# Side-chain changes in a minibinder for an Actinomadura anti-sigma factor antagonist

A leucine on one helix of the target, the anti-sigma factor antagonist from Actinomadura, stood out at the binding site, where two helices of a 93-residue minibinder converged on it. All structures and binding outcomes described here came from computation, not experiment.

Target sequence: MERRQGWLVVGLAGELDHATTGLLDAELSSAVAGVLGASVALELAHLTFASLAGLGLLVAWWRRMTRGGGRLVLLNPTGQVRSALTVTGIDQVITIHHTAGRTRKCHRPPLPPPPGPVA

Starting binder: NNKSLEKKFFSEEHLEDFLFLISNIGKRLKEVGSEETKELAKFLLKNFFNQITSLEVLEKYYKFIDKKVKDEEMKKFALNIWREVYEEKKKQQ

Here is the predicted structure of the unmutated complex.
């Protein structure tokens, strides 16, 4: 469990498209296995591209987790990913949190998150 | 390698997710019909159809869009992009 009292944080980097959706699907399935009502936050700060296939997977996971009493939120989308979330209306369905523009950068040590299964 | 991914990707569940995204894009284009929004929507759809390697699966998407997308403007928009991709793929076959 990586942190955030009851939240599982999964970081995505690079591109989320038809070639990589299977990997994300497998990682999320493994991460929530045996956890009823899991709460997952997807860190998108390092995600540079999302296709419709990738966005479709996000919607599918949001539906699946909501049905199971869990939650899925998205963190810090930027660039093309943010624009894609807006044009597809996902930003009106899945909660998106932004930490850009906050002044907490200096207090945070530059340590990587604890080792764990991340995307 | 793509056949297995395409089967999972184009299952009934994924078709419904696709319809959801298309319907939302249609709503967005009506609300914010800027050229930037249109170009992004076109890019996403063209990218999606280009990723489909099987013409049979691509034809399934034509029929699905034609049958299931209710908004006529969005249907026309999506099928015009589909047609552009389909014709390009046929030239390579």
């Amino acid at each position: 469990m990586e942190r955030r009292q009851g939240w599982l944080v999964v970081g995505l980097a690079g591109e989320l498209d038809h070639a990589t959706t299977g990997l994300l699907d497998a990682e999320l399935s493994s991460a929530v296995a045996g956890v009823l009502g899991a709460s997952v936050a997807l860190e998108l700060a390092h995600l540079t591209f999302a296709s419709l296939a990738g966005l479709g997977l996000l919607v599918a996971w949001w539906r699946r987790m909501t049905r199971g009493g869990g939650r899925l939120v998205l963190l810090n989308p930027t660039g093309q990913v943010r624009s894609a979330l807006t044009v597809t209306g996902i930003d009106q369905v899945i909660t998106i949190h932004h930490t850009a523009g906050r002044t907490r950068k200096c207090h945070r040590p530059p340590l990587p998150p604890p080792p764990g299964p991340v995307a | 390698n793509n056949k297995s991914l395409e089967k999972k990707f184009f299952s009934e569940e994924h078709l419904e997710d696709f319809l959801f995204l298309i319907s939302n894009i249609g709503k967005r284009l009506k609300e914010v019909g800027s050229e930037e929004t249109k170009e992004l929507a076109k890019f996403l759809l063209k990218n999606f159809f280009n990723q489909i390697t099987s013409l049979e699966v691509l034809e399934k998407y034509y029929k699905f869009i034609d049958k299931k997308v209710k908004d006529e403007e969005m249907k026309k928009f999506a099928l015009n992009i589909w047609r552009e991709v389909y014709e390009e793929k046929k030239k390579q076959q």

That leucine, target L52, lay among the binder's L21, L44, L45 and F48. Nearby, binder D17 formed a salt bridge with target R63. Each mutant was made from the best design so far and compared with it. All changes refer to binder residues.

## 1. F18→L

F18→L seemed to hurt predicted binding. In the first helix, phenylalanine had only grazed target L52, whereas leucine packed against it. The closer contact did not explain the loss, and F18 was kept.

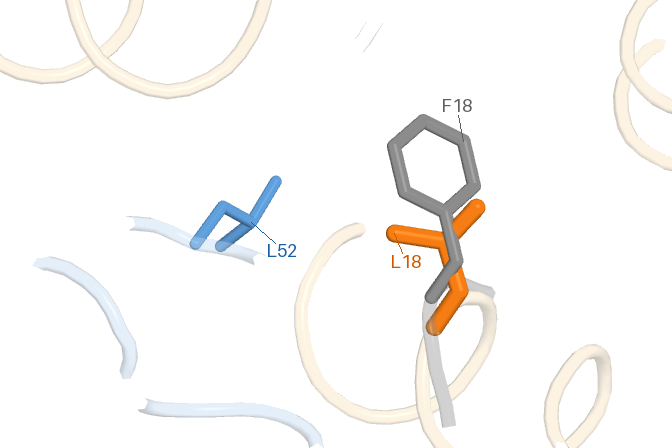
F18→L beside target L52, with the old side chain in gray, the new one in orange and target residues in blue. Each close-up shows one of several predicted models, with close polar atoms joined by dashes; the description keeps to bonds found in a majority of the models.

## 2. F48→Y

Following F48→Y, the target was predicted to be bound better. Tyrosine preserved this second-helix position's contact with target L52 and also reached A53, while binder D17 gained packing against target G56. Keeping the ring while extending it with a hydroxyl may have improved the fit. Y48 was carried forward.

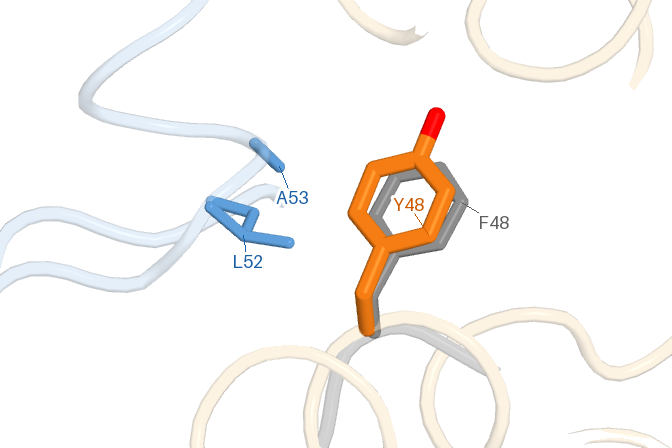
F48→Y with target L52 and A53.

## 3. I25→A

In this binder, I25→A sharply reduced predicted binding. Isoleucine had packed against target T88 from the first helix, and the mutant could not be placed reliably on the target. Alanine was probably too short to supply that packing.

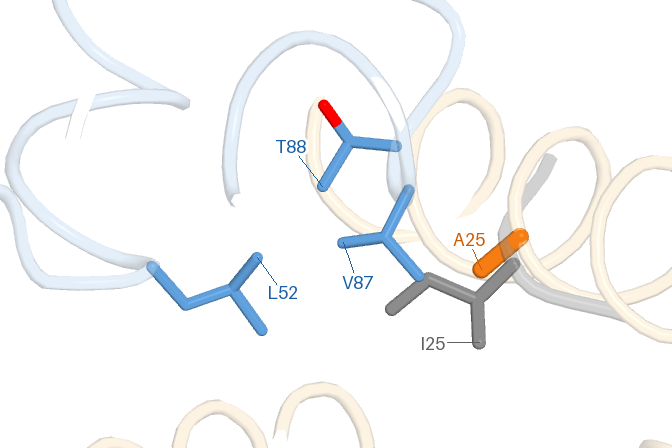
I25→A with target L52, V87 and T88.

## 4. F20→L/R28→V

F20→L/R28→V was likely a major setback, according to the prediction. In the first helix, F20 had covered target V59 and V93, and R28 had rested on V87. Both replacements were smaller, but the loss of a credible binding arrangement could not be assigned to either.

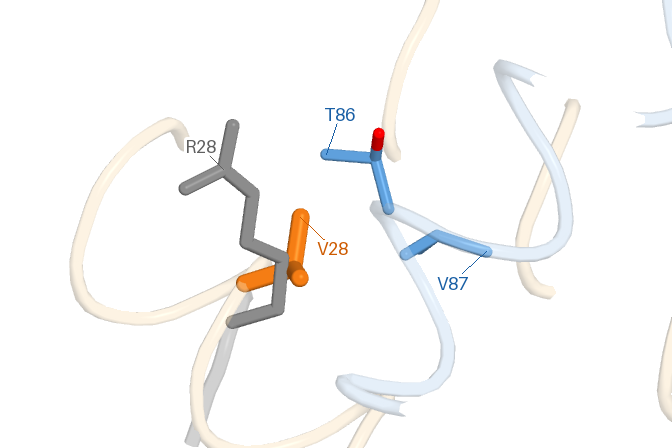
R28→V, overlaid on the earlier design's pose, with target T86 and V87.

## 5. E6→Q

The E6→Q mutant was modelled as a looser binder. Glutamate, in the loop before the first helix, had brushed target H18. Glutamine made no lasting target contact, and binder L45 lost its packing on target L52. The negative charge may have helped position the loop, although so faint a contact offered little explanation.

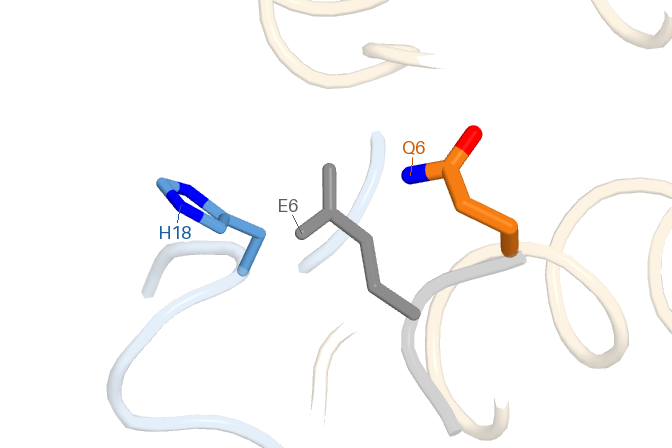
E6→Q beside target H18.

## 6. E6→D/F20→H

E6→D/F20→H appeared to damage predicted binding severely, leaving the binder's placement uncertain. Aspartate kept the charge near target H18 but shortened its reach. Histidine put a polar ring where phenylalanine had met the nonpolar target V59 and V93. Either could have contributed.

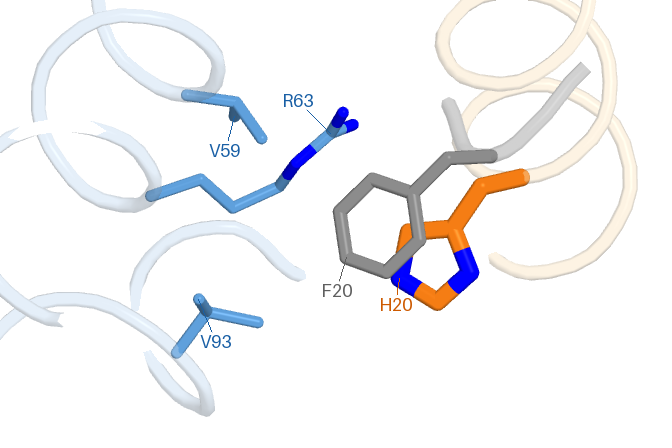
F20→H with target V59, R63 and V93.

## 7. F9→Y/Y48→I

After F9→Y/Y48→I, much weaker binding was expected. The loop residue F9 had packed against target H18, T21 and A53, and Y48 against L52 and A53. One ring gained a hydroxyl and the other was removed, so the absence of a dependable complex had no single identifiable cause.

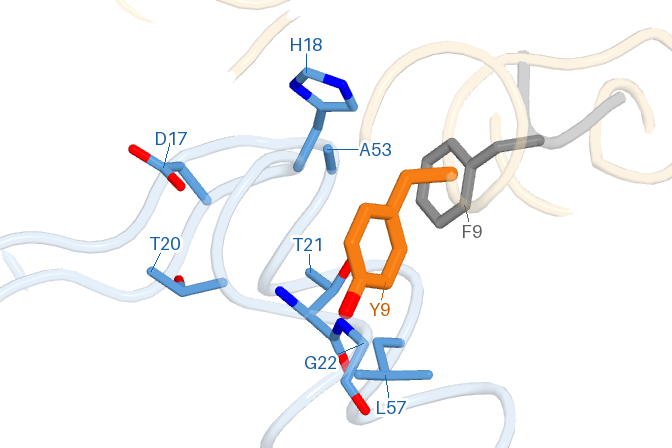
F9→Y, overlaid on the earlier design's pose, near target H18, T21 and A53.

## 8. N24→Y/L45→F

N24→Y/L45→F greatly reduced computed binding, and no trustworthy orientation emerged. N24 had packed on target T88 and hydrogen-bonded to its backbone, while L45 had lain against L52. The larger rings may have crowded the interface or broken that bond, but their effects were not separated.

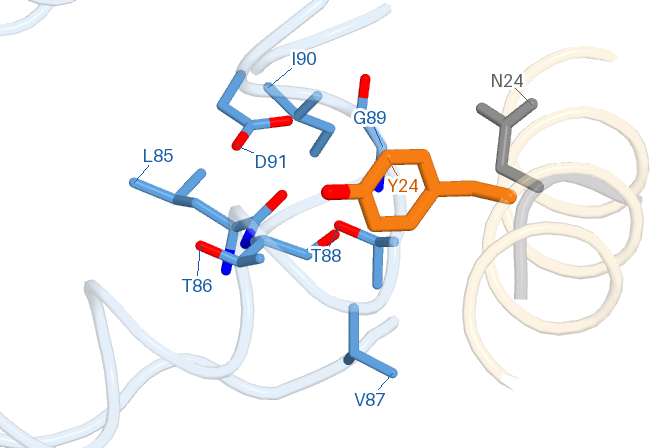
N24→Y, overlaid on the earlier design's pose, near target V87, T88 and G89.

## 9. F10→I/I25→E

F10→I/I25→E was predicted to be a large step backward, with no well-defined complex. The pair removed a loop ring that had touched target H18 and introduced a charge at the contact with T88. Burying a carboxylate is generally costly, though this mutant alone could not apportion the loss.

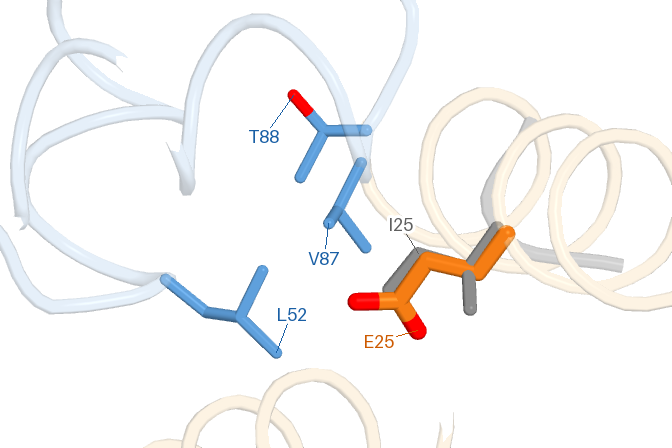
I25→E with target L52, V87 and T88.

## 10. F9→D/I25→Y

With F9→D/I25→Y, the design was a far looser binder in the model and could not be positioned with confidence. Aspartate lacked the ring that had covered target H18, T21 and A53, and tyrosine may have been too bulky beside T88. Neither change was tested alone.

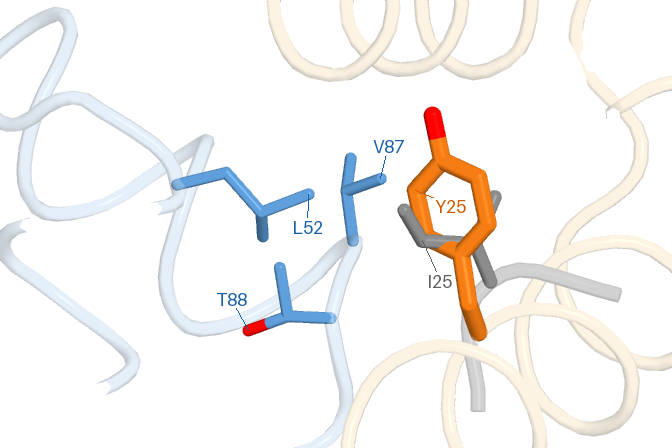
I25→Y with target L52, V87 and T88.

## 11. I25→V

I25→V seemed very harmful to predicted binding. Valine retained isoleucine's branched, nonpolar character and was only one carbon smaller, yet no convincing bound structure remained. Together with the alanine result, this suggested that the position facing target T88 needed isoleucine's full reach.

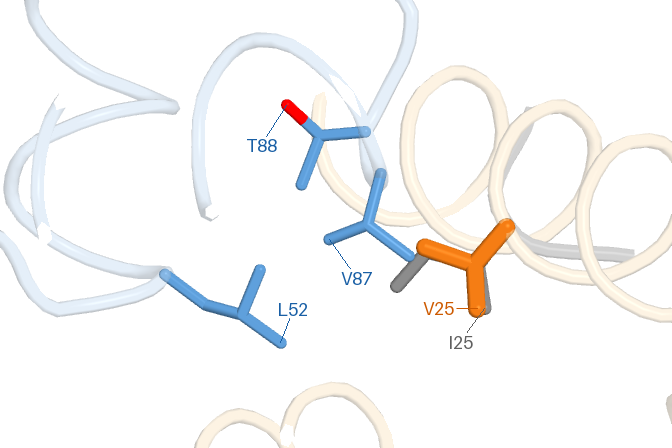
I25→V, overlaid on the earlier design's pose, with target L52, V87 and T88.

## 12. F10→I

Following F10→I, the target was expected to be bound less well. Isoleucine did not maintain the contact with target H18, and neighboring F9 lost its packing on target A53, suggesting that the ring helped seat the loop. The loss was milder than with F10→I/I25→E, which implied that glutamate had added to the damage there.

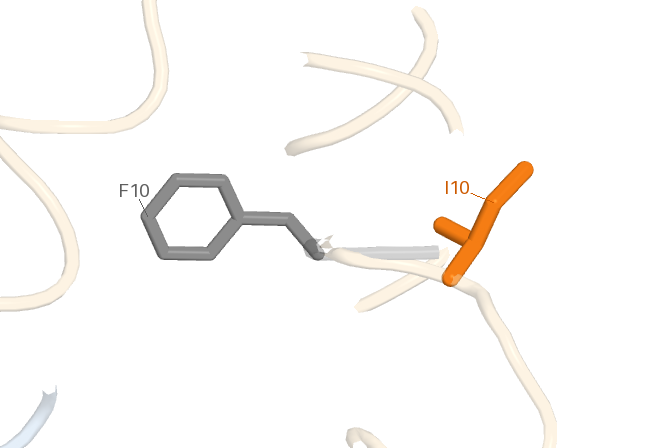
F10→I, with the old binder overlaid on the new pose and no target residue close enough to draw.

## 13. L5→A/Q51→N

In this binder, L5→A/Q51→N boosted predicted binding. Neither leucine nor alanine at loop position 5 contacted the target consistently. In the second helix, Q51 had hydrogen-bonded to target H18 in the starting design but only packed against it in the best design so far; asparagine did both. The shorter amide may have been better placed, although a contribution from A5 could not be excluded. Both changes were carried forward.

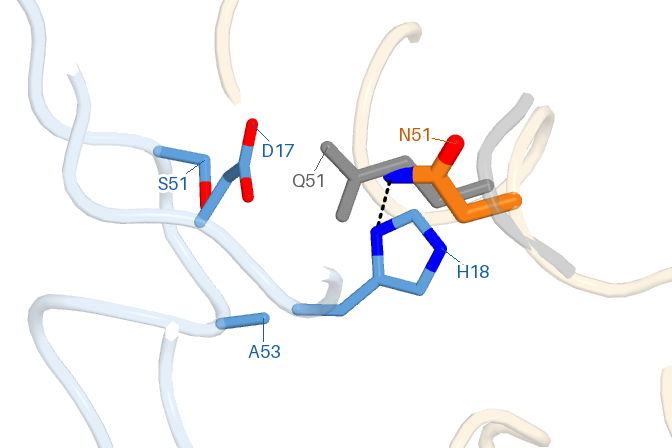
Q51→N with target D17, H18, S51 and A53.

## 14. L15→K/R28→V

L15→K/R28→V was likely a severe setback in computed binding, yielding no reliable placement. L15, in the first helix, had no persistent target contact. R28 had by then packed on target V87, hydrogen-bonded to the T86 backbone and formed a salt bridge with D91. Valine could make neither polar interaction, a plausible cause, but lysine might also have disturbed the binder's fold.

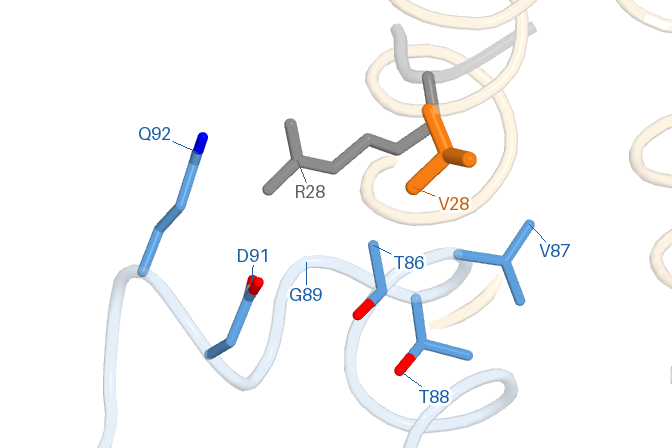
R28→V, overlaid on the earlier design's pose, near target T86, V87 and D91.

## 15. L21→A/L40→W

The L21→A/L40→W mutant was predicted to bind far more loosely, and its position on the target was unresolved. L21 had nestled among target L52, L55 and I90, while L40 had met S83 and V87 from the second helix. A cavity left by alanine, crowding by tryptophan, or both could have been responsible.

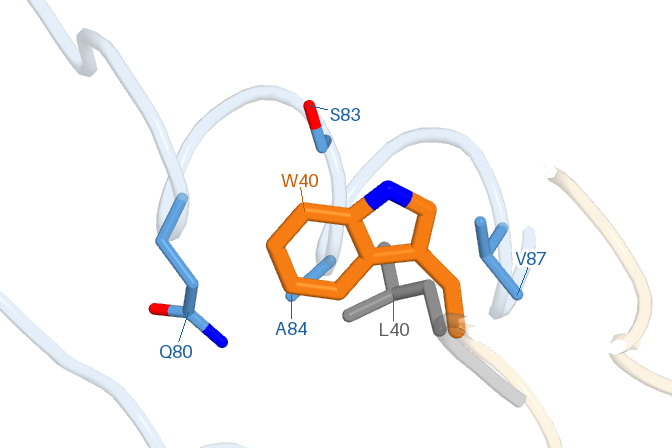
L40→W with target Q80, S83, A84 and V87.

## 16. L44→A

L44→A appeared to hurt modelled binding badly. From the second helix, leucine had packed against target S51 and A84; with alanine, no dependable complex was found. These small target residues probably left a space that a larger nonpolar side chain had to fill.

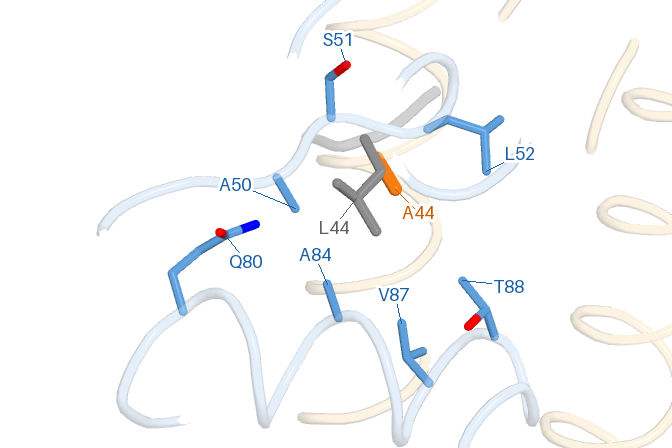
L44→A near target S51, L52 and A84.

## 17. N47→D

After N47→D, the target was predicted to be bound about as well as before. Asparagine had skimmed target F49 and S51 from the second helix, and aspartate skimmed only S51. Binder F20 and L21 gained packing on target V93 and T88, respectively, without a clear benefit. This peripheral position apparently tolerated a charge, but the change was not kept.

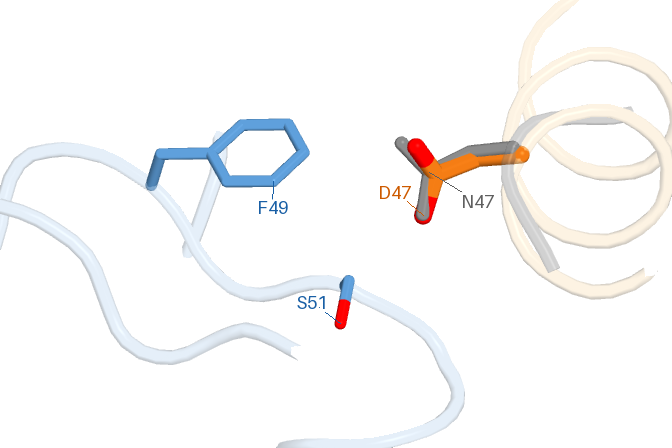
N47→D with target F49 and S51.

## Final design

The best design overall carried L5→A/F48→Y/Q51→N. It was predicted to bind far better than the starting binder, with a confidently modelled interface.

Final binder: NNKSAEKKFFSEEHLEDFLFLISNIGKRLKEVGSEETKELAKFLLKNYFNNITSLEVLEKYYKFIDKKVKDEEMKKFALNIWREVYEEKKKQQ

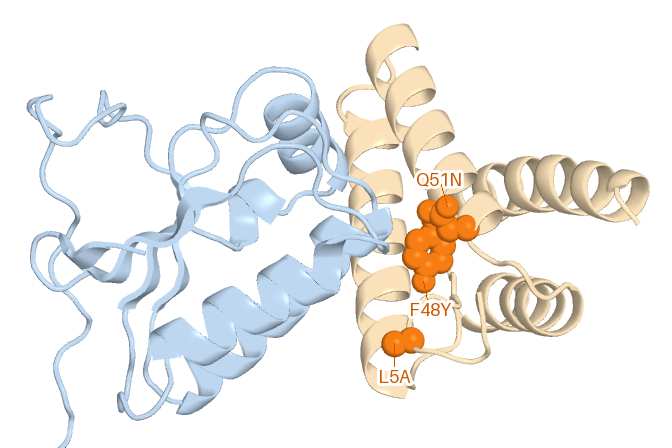
The final complex, with the target in pale blue, the binder in pale orange and side chains that differ from the start as orange spheres.

## What the target wants from a binder

The predictions favored a closely fitted nonpolar center. The clearest evidence came from single changes, which supported binder I25 against target T88, L44 against S51 and A84, Y48 over L52 and A53, and F18 beside L52. Binder F20, L21, L40 and L45 extended the packing across target V59, L52, L55, I90 and V87, but were changed only in pairs. F43, on target F49, was untested.

Around this center, the favored design used an amide at N24 for the target T88 backbone, a short amide at N51 for H18, a long basic side chain at R28 for T86 and D91, and an acid at D17 for R63. Their individual contributions were not isolated. In the binder's loop, glutamate at position 6 and an aromatic ring at position 10 were preferred near target H18.

The predictions argued most strongly against shrinking I25, even by one carbon, or trimming L44 to alanine. Pairs that added bulk or charge at packed positions also fared poorly, whereas the peripheral position 47 accepted either an amide or an acid.